The starting design is an antibody Fv that sits against a largely helical patch of a bacterial dehydratase, touching it with loops from both the heavy chain (HC) and the light chain (LC).

Target sequence: MTPRGIEVVEIGQTATYARTVTEADVDLFAELSGDDHPQHVDEAYSRGTRFGERIAHGALLVAYMSASSTRWVQRWLTGRTSQSTVSYGYDRVRFIRPVRFGDTVEVTHAVDEIDAGADRFVAAVTVTNQDGIVVAAARHVMKFV

Starting design: VH: QVQLQESGPGLVAPSQSLSITCTVSGFSLILHRVNWVRQPPGKGLEWLGMIKLLGNTNYNSALKSRLSISKDNSKSQVFLKMNSLHTDDTARYYCARWSSKSDHYWGQGTTLTVSS VL: DIVLTQSPASLSASVGETVTITCRASGNIYGALAWYQQKQGKSPQLLVYSASKLADGVPSRFSGSGSGTQYSLKINSLQPEDFGSYYCQHYSYYSATFGGGTKLEIK

The predicted pose of the binder on its target:
Amino acid sequence: MTPRGIEVVEIGQTATYARTVTEADVDLFAELSGDDHPQHVDEAYSRGTRFGERIAHGALLVAYMSASSTRWVQRWLTGRTSQSTVSYGYDRVRFIRPVRFGDTVEVTHAVDEIDAGADRFVAAVTVTNQDGIVVAAARHVMKFV
Amino acid sequence: QVQLQESGPGLVAPSQSLSITCTVSGFSLILHRVNWVRQPPGKGLEWLGMIKLLGNTNYNSALKSRLSISKDNSKSQVFLKMNSLHTDDTARYYCARWSSKSDHYWGQGTTLTVSS
Amino acid sequence: DIVLTQSPASLSASVGETVTITCRASGNIYGALAWYQQKQGKSPQLLVYSASKLADGVPSRFSGSGSGTQYSLKINSLQPEDFGSYYCQHYSYYSATFGGGTKLEIK
Repeated sequence: MTPRGIEVVEIGQTATYARTVTEADVDLFAELSGDDHPQHVDEAYSRGTRFGERIAHGALLVAYMSASSTRWVQRWLTGRTSQSTVSYGYDRVRFIRPVRFGDTVEVTHAVDEIDAGADRFVAAVTVTNQDGIVVAAARHVMKFV
Repeated sequence: QVQLQESGPGLVAPSQSLSITCTVSGFSLILHRVNWVRQPPGKGLEWLGMIKLLGNTNYNSALKSRLSISKDNSKSQVFLKMNSLHTDDTARYYCARWSSKSDHYWGQGTTLTVSS
Repeated sequence: DIVLTQSPASLSASVGETVTITCRASGNIYGALAWYQQKQGKSPQLLVYSASKLADGVPSRFSGSGSGTQYSLKINSLQPEDFGSYYCQHYSYYSATFGGGTKLEIK
């Protein structure tokens, strides 16, 4: 018998996604999203702030969290169930430290809770920089449909 | 080497439309914005508008109703179109790539004369 | 929209003199100001960026200064090749603008 999709999910199942953030990435995201706040797009304005330079959008990091969940699905679900998952949302999203051009971020998407009765599970999602410092975190709720 | 080169019709009648092409080399239009500037004979520089990485544009507010900037990334070309030409639109037209720092590149410009 | 008011519109000076050109912005531009030199029949050439930083190859007799809304370009010990037109520029993600220009002529 083919197991239910939720029965394939185990605590600690992990996938990662890494990206070196560039000026072009931030410019593209500003244009795509419409979030052109001068802290992200204006070099001169940013020199006058406590950050001292342009920084990446917090929302860009959430997009990378979404990319990590795709890698998680590919690693742990593809070929193991015919059921699909949808993102039910991200809880307690926190932006802890700024991300600057040239920083390499790694997103770790790890199963932390399972509610088999609801066909749901939760991943702890952490974003770390090249020095191993946490720059963002969230809890990603996924559901089988 | 980064290069920009403008080409246009040279002479156009009043009330007609202008189309000028900026051909770029040495950089990708998906990574850099391109600006348009004009300079009437004996006068100063006037910014016309820019096209950004994904094709969104910003225009000089005084000219916005007559301007259209577009690009073809695969051909490395940026296009300036201006409608309802008047003799006051006679100028040298430049395309340029700028940065917040020292990377500033200009084309040689092309002269447009609007005359009957 | 930021407006740049450049003065003087024209200036006569002799070789060896020191001249100053000013550029006033209608609002704070946080040092995002460039200076260009333009010779007759040529494209503008960058002299100064970020208000005070010299572009590569620009002689040290050129200097830029200023902050907020007030900026200036100073040319010490004018040389024959310094005569031409000068423009200030503000450029951002949103738009660009130029000062009205200064024609620097030999006396």

Numbering runs sequentially along each chain, and residues without an HC or LC label belong to the target. In CDR-H2, the backbone from HC Leu53 to HC Asn56 forms hydrogen bonds with target Glu31. HC Leu53 rests on Leu28, and HC Leu54 lies across Leu28, Glu31 and Leu32. Elsewhere, HC Ser100 meets Glu43, LC Tyr30 covers Ala44 and Tyr45, and LC Tyr93 and LC Tyr94 gather at Asp36 in a target loop. All structures and binding changes here come from computer modelling, not from measurement.

## Mutant 1: HC Lys52Arg and LC Tyr30Ile

Following HC Lys52Arg and LC Tyr30Ile, the complex shows impaired binding in the prediction. HC Lys52, in CDR-H2, only grazes Glu31, while LC Tyr30, in CDR-L1, lies against Ala44 and Tyr45. One swap enlarges a charged group and the other trades a ring for a short, branched hydrocarbon. The mutant cannot be placed reliably on the target, so its contacts cannot show which matters. The starting design remains the current lead.

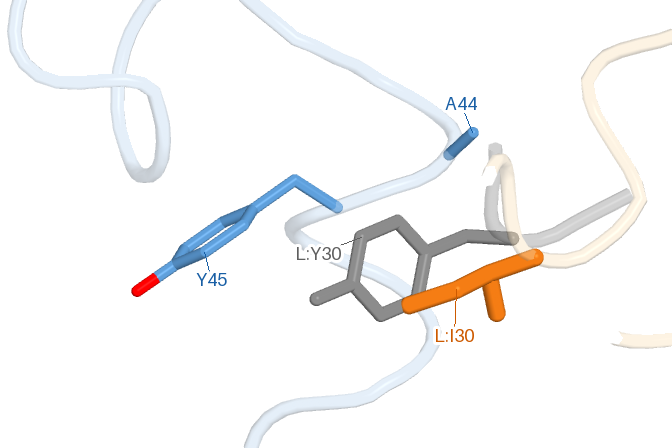
LC Tyr30Ile is laid onto the starting pose beside Ala44 and Tyr45, with the old side chain gray, the new one orange and target residues blue. Throughout, dashed lines are the polar contacts of just the one model drawn; the description keeps to bonds found in a majority of the models.

## Mutant 2: HC Leu54Phe

As a result of HC Leu54Phe, predicted affinity decreases. The leucine meets Leu28 and Leu32, a helical turn apart, while its backbone bonds to Glu31. With phenylalanine, no dependable binding arrangement emerges. Both side chains are hydrophobic, so the likely difficulty is shape: a broad, rigid ring may not fit where leucine does. The swap is dropped.

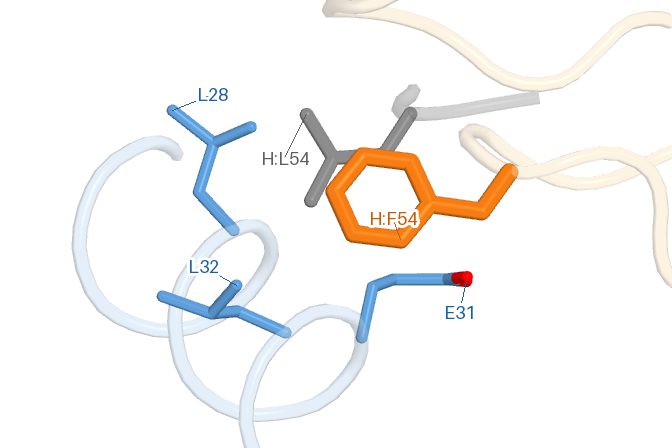
HC Leu54Phe is shown with target Leu28, Glu31 and Leu32.

## Mutant 3: HC Leu54Phe and LC Gly31Ala

With HC Leu54Phe and LC Gly31Ala together, the antibody is expected to bind more weakly than the current lead. LC Gly31, in CDR-L1, lies just within reach of Arg47. Adding a methyl group there does not rescue the phenylalanine design, whose placement is again uncertain. Neither swap is kept.

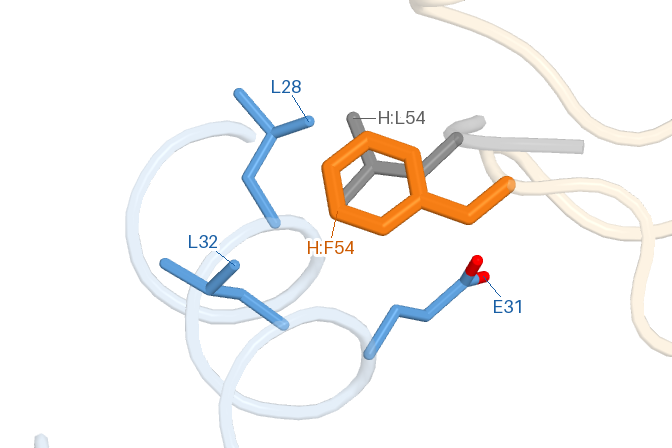
The HC Leu54Phe swap of this pair appears beside target Leu28, Glu31 and Leu32.

## Mutant 4: HC Asn56Thr and LC Ala32Val

The mutant carrying HC Asn56Thr and LC Ala32Val is modelled as a far better binder than the current lead. Threonine keeps the same kinds of contact with Glu31 that asparagine makes, including backbone and side-chain hydrogen bonds. The more visible change is in CDR-L1, where LC Ala32 only brushes Ala44 but the larger valine settles against Glu43, Ala44 and Arg47.

HC Arg33 also gains a salt bridge to Asp27, LC Tyr30 shifts from Tyr45 to Arg47 and Gly48, and HC Ser100 loses its packing with Glu43. Valine plausibly fills a gap against the helix, although the effects of the swaps cannot be separated. This mutant becomes the current lead.

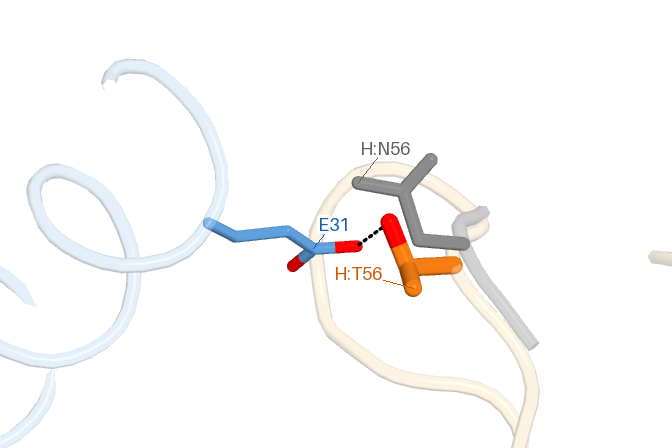
HC Asn56Thr is shown with target Glu31.

## Mutant 5: LC Gly31Ala

For LC Gly31Ala alone, the computed verdict is neutral. A glancing contact with Arg47 becomes a hydrogen bond from the alanine backbone. Such a bond needs no side chain, and the methyl group appears to add little. The current lead keeps its glycine.

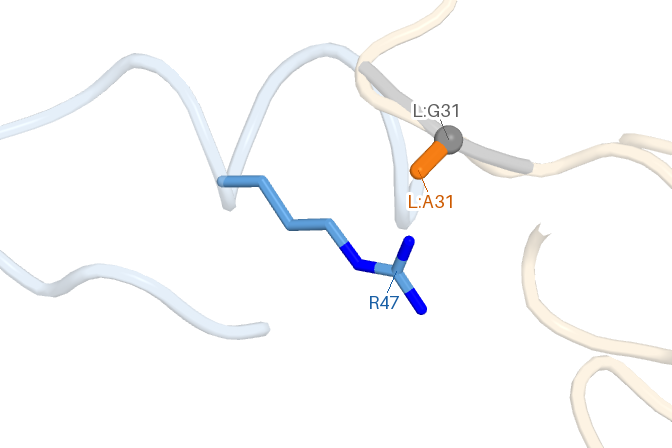
LC Gly31Ala is shown with target Arg47.

## Mutant 6: HC Leu54Lys and LC His90Gly

Once HC Leu54Lys and LC His90Gly are in the sequence, predicted affinity is lower. Lysine retains the contacts with Leu28 and Glu31 but loses Leu32, suggesting that a slender, charged side chain covers this hydrophobic patch less well. In CDR-L3, glycine gives up the histidine's faint contact with Ala44 and may loosen the loop. Either swap could be responsible, and both are discarded.

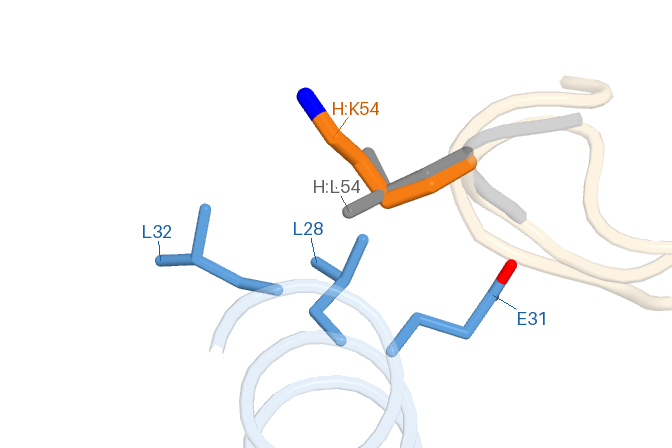
HC Leu54Lys is shown with target Leu28, Glu31 and Leu32.

## Mutant 7: HC Thr56Arg and LC His90Met

Following HC Thr56Arg and LC His90Met, the modelled complex shows essentially unchanged binding. Arginine preserves the packing and backbone bond with Glu31. Its side chain bonds to the glutamate's backbone, and no salt bridge appears despite the opposite charges. Methionine, like histidine, only skims Ala44. The current lead stands.

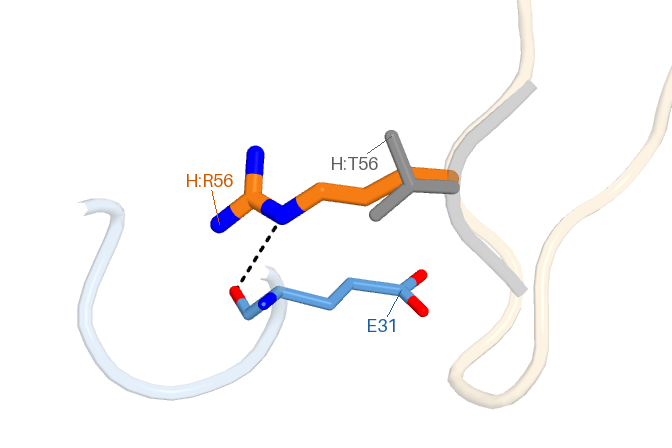
HC Thr56Arg is shown with target Glu31.

## Mutant 8: HC Thr56Leu and LC Tyr93Arg

As a result of HC Thr56Leu and LC Tyr93Arg, computed affinity decreases. Leucine stays against Glu31 and keeps the backbone bond, but has no hydroxyl to replace threonine's side-chain bond. In CDR-L3, LC Tyr93 lies against Asp36 and Val41. Arginine leaves Asp36, adds a bond to the backbone of Val41 and forms a salt bridge with Glu23, but also approaches the positive charge of Arg54.

LC Tyr94 meanwhile loses contact with Asp42, and HC Ser100 regains Glu43. Repulsion and the missing Glu31 bond may together outweigh the new attractions. Neither swap is carried forward.

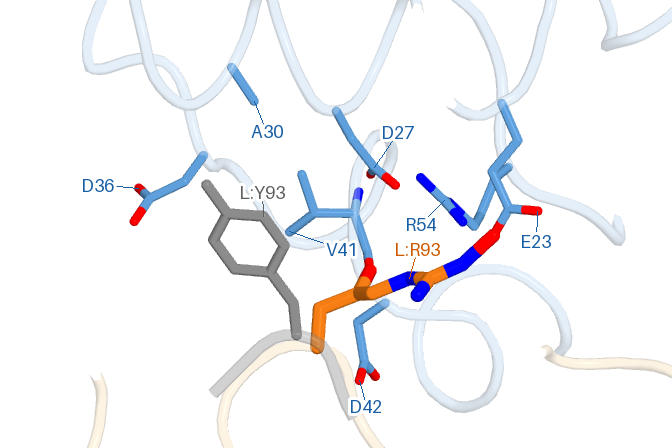
LC Tyr93Arg is shown among target residues including Glu23, Asp36, Val41 and Arg54.

## Mutant 9: HC Lys101Arg and LC Tyr30Asn

Following HC Lys101Arg and LC Tyr30Asn, the antibody is predicted to bind more strongly. Asparagine gives up the tyrosine's contact with Gly48 but retains Ala44 and Arg47, and its amide adds a hydrogen bond to the backbone of Ala44. HC position 101, in CDR-H3, makes no lasting target contact with either side chain. The new bond is thus the more evident explanation, though an indirect contribution from arginine remains possible. Both swaps enter the current lead.

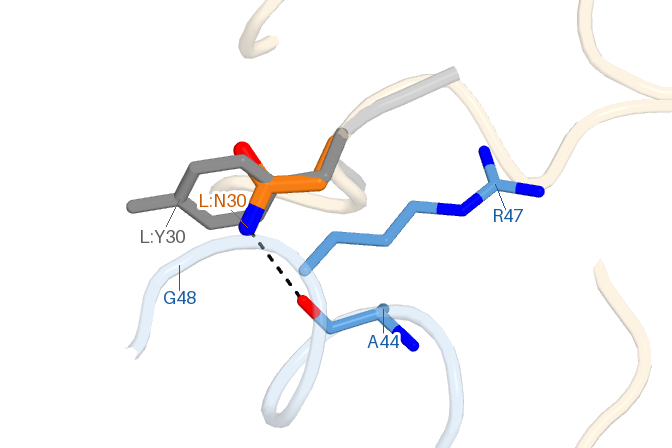
LC Tyr30Asn is shown with target Ala44, Arg47 and Gly48.

## Mutant 10: HC Asn58Tyr and LC Tyr93Trp

The mutant with HC Asn58Tyr and LC Tyr93Trp is predicted to be about as good a binder as the current lead. In that lead, LC Tyr93 touches Ala30, Asp36 and Val41 and bonds to the backbone of Glu31. Tryptophan keeps Ala30 and Val41 and reaches Asp27, but loses the rest.

HC position 58, in CDR-H2, has no stable target contact before or after. HC Leu53 gains Asp27, while LC Tyr94 loses its bond to the Asp36 backbone and its contacts with Val41 and Asp42. Gains and losses seem to cancel, and the pair is not adopted.

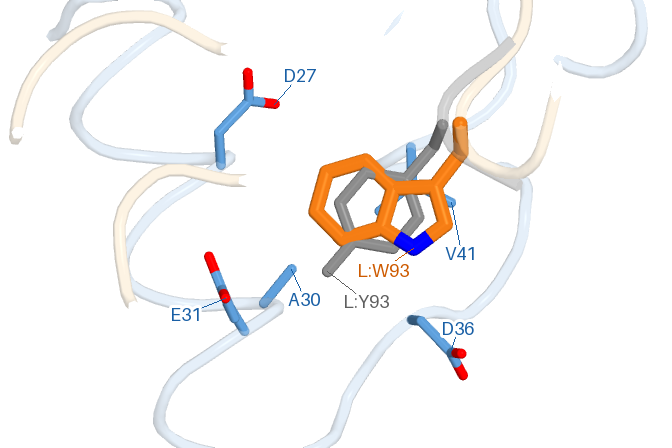
LC Tyr93Trp is shown with target Asp27, Ala30, Glu31, Asp36 and Val41.

## Mutant 11: HC Leu54Phe and LC Asn30Phe

For HC Leu54Phe with LC Asn30Phe, the computed verdict is a large loss. LC Phe30 reaches Gly48 but cannot make the asparagine's side-chain bond to Ala44. HC Phe54 holds Glu31 and Leu32 but leaves Leu28, and its neighbors HC Gly55 and HC Thr56 lose their hydrogen bonds to Glu31.

New packing from HC Leu53 to Glu31, and new bonds from LC Tyr93 to Glu31 and Asp42, do not compensate. Distortion of CDR-H2 by the ring would fit the earlier phenylalanine mutants, although both swaps may contribute here. The current lead is retained.

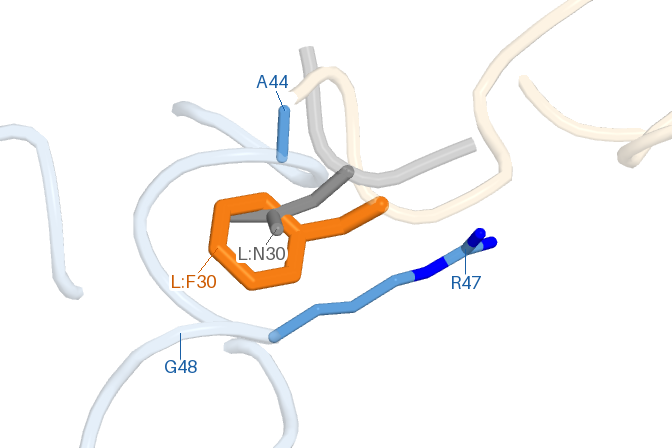
LC Asn30Phe is shown with target Ala44, Arg47 and Gly48.

## Mutant 12: HC Leu31Glu and LC Ile29Phe

Once HC Leu31Glu and LC Ile29Phe are in place, expected affinity is about the same. HC Leu31, in CDR-H1, grazes Ala24, and glutamate makes no persistent contact. In CDR-L1, phenylalanine engages Ala44 as lightly as isoleucine does. Both positions appear peripheral, and neither swap is kept.

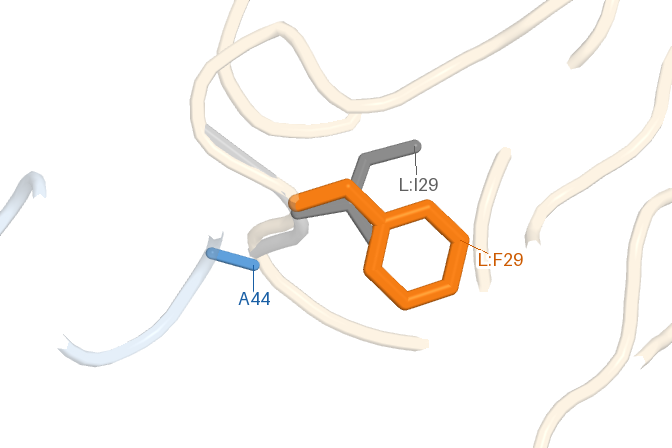
LC Ile29Phe is shown with target Ala44.

## Mutant 13: HC Arg33Lys

Following HC Arg33Lys, the complex shows little change in predicted binding. Lysine preserves the salt bridge from CDR-H1 to Asp27, suggesting that positive charge matters more here than the group carrying it. LC Tyr94 gains a bond to Asp36 but loses Val41 and Asp42, and LC Tyr93 leaves Asp36. Arginine stays in the current lead.

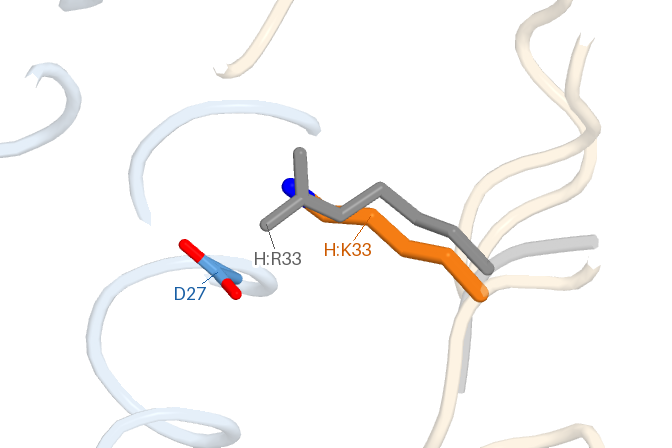
HC Arg33Lys is shown with target Asp27.

## Mutant 14: HC Leu54Pro

As a result of HC Leu54Pro, modelled affinity falls sharply. No trustworthy placement is found, so the explanation rests on general chemistry. Proline lacks the backbone NH that leucine can offer Glu31, restricts the loop's shape, and has less reach toward Leu28 and Leu32. The swap is dropped.

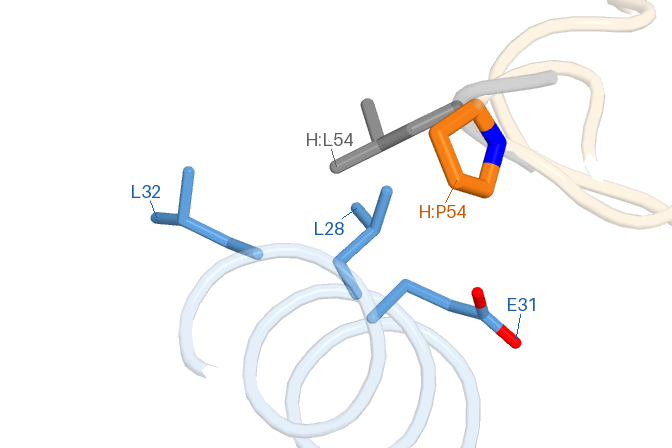
HC Leu54Pro is shown with target Leu28, Glu31 and Leu32.

## Mutant 15: LC Ile29Val

With LC Ile29Val, the antibody is expected to bind about as strongly as before. The shorter side chain keeps the same marginal contact with Ala44. Together with the earlier phenylalanine, this suggests that size matters little here. The current lead is unchanged.

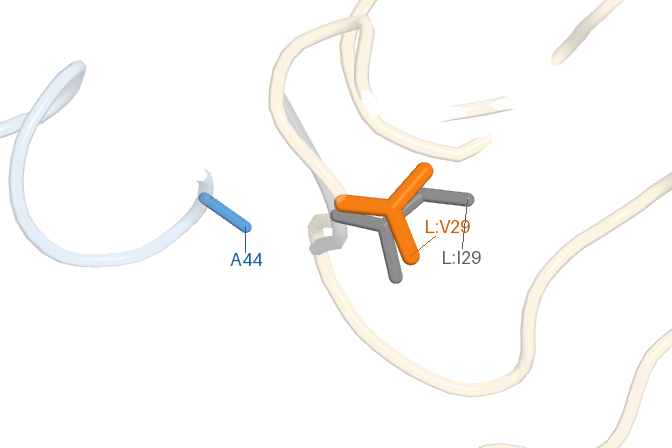
LC Ile29Val is shown with target Ala44.

## Mutant 16: LC Tyr93Trp

With LC Tyr93Trp alone, the mutant is predicted to be a better binder than the current lead. The broad indole ring keeps Ala30, Asp36 and Val41 and extends over Asp27 and Glu31. This coverage apparently outweighs the loss of the tyrosine's bond to Glu31, and of LC Tyr94's bond to Asp36 and contact with Val41.

Mutant 10 differs only by also carrying HC Asn58Tyr, which therefore seems to mask the benefit without steadily touching the target itself. The tryptophan is kept.

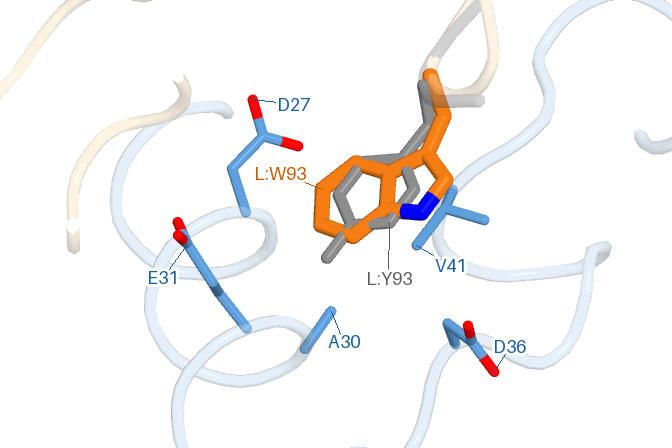
LC Tyr93Trp as a single swap is shown with target Asp27, Ala30, Glu31, Asp36 and Val41.

## What the target asks of a binder

Mutant 16 is the best design overall, carrying HC Asn56Thr, HC Lys101Arg, LC Tyr30Asn, LC Ala32Val and LC Tyr93Trp. Its predicted binding is far better than that of the starting design, and its interface is modelled with moderate confidence.

Final design: VH: QVQLQESGPGLVAPSQSLSITCTVSGFSLILHRVNWVRQPPGKGLEWLGMIKLLGTTNYNSALKSRLSISKDNSKSQVFLKMNSLHTDDTARYYCARWSSRSDHYWGQGTTLTVSS VL: DIVLTQSPASLSASVGETVTITCRASGNINGVLAWYQQKQGKSPQLLVYSASKLADGVPSRFSGSGSGTQYSLKINSLQPEDFGSYYCQHYSWYSATFGGGTKLEIK

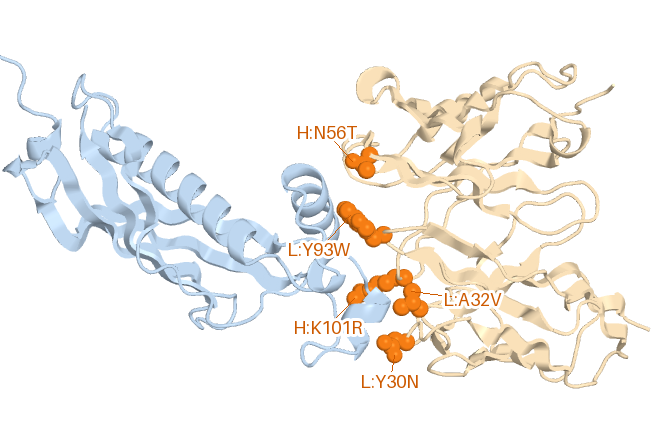
The whole final complex shows the target in pale blue, the binder in pale orange and the side chains that differ from the start as orange spheres.

The predictions favor a CDR-H2 backbone that hydrogen-bonds to Glu31, with HC Leu53 against Ala24 and Leu28 and HC Leu54 spanning Leu28 and Leu32. They suit a hydrogen-bonding side chain such as threonine at HC 56, and either arginine or lysine at HC 33 opposite Asp27. Along the helix from Glu43 to Arg47, they favor a small amide at LC 30 and a compact hydrophobic group at LC 32, though each arrives with a second swap. Tryptophan at LC 93, reaching from Asp27 to Val41, is the one gain isolated by a single swap.

The predictions argue most clearly against replacing HC Leu54: phenylalanine and proline each lose on their own, and lysine loses as part of a pair. Paired swaps also caution, less firmly, against purely hydrophobic side chains at HC 56 or LC 30, and against a positive charge at LC 93, close to target Arg54.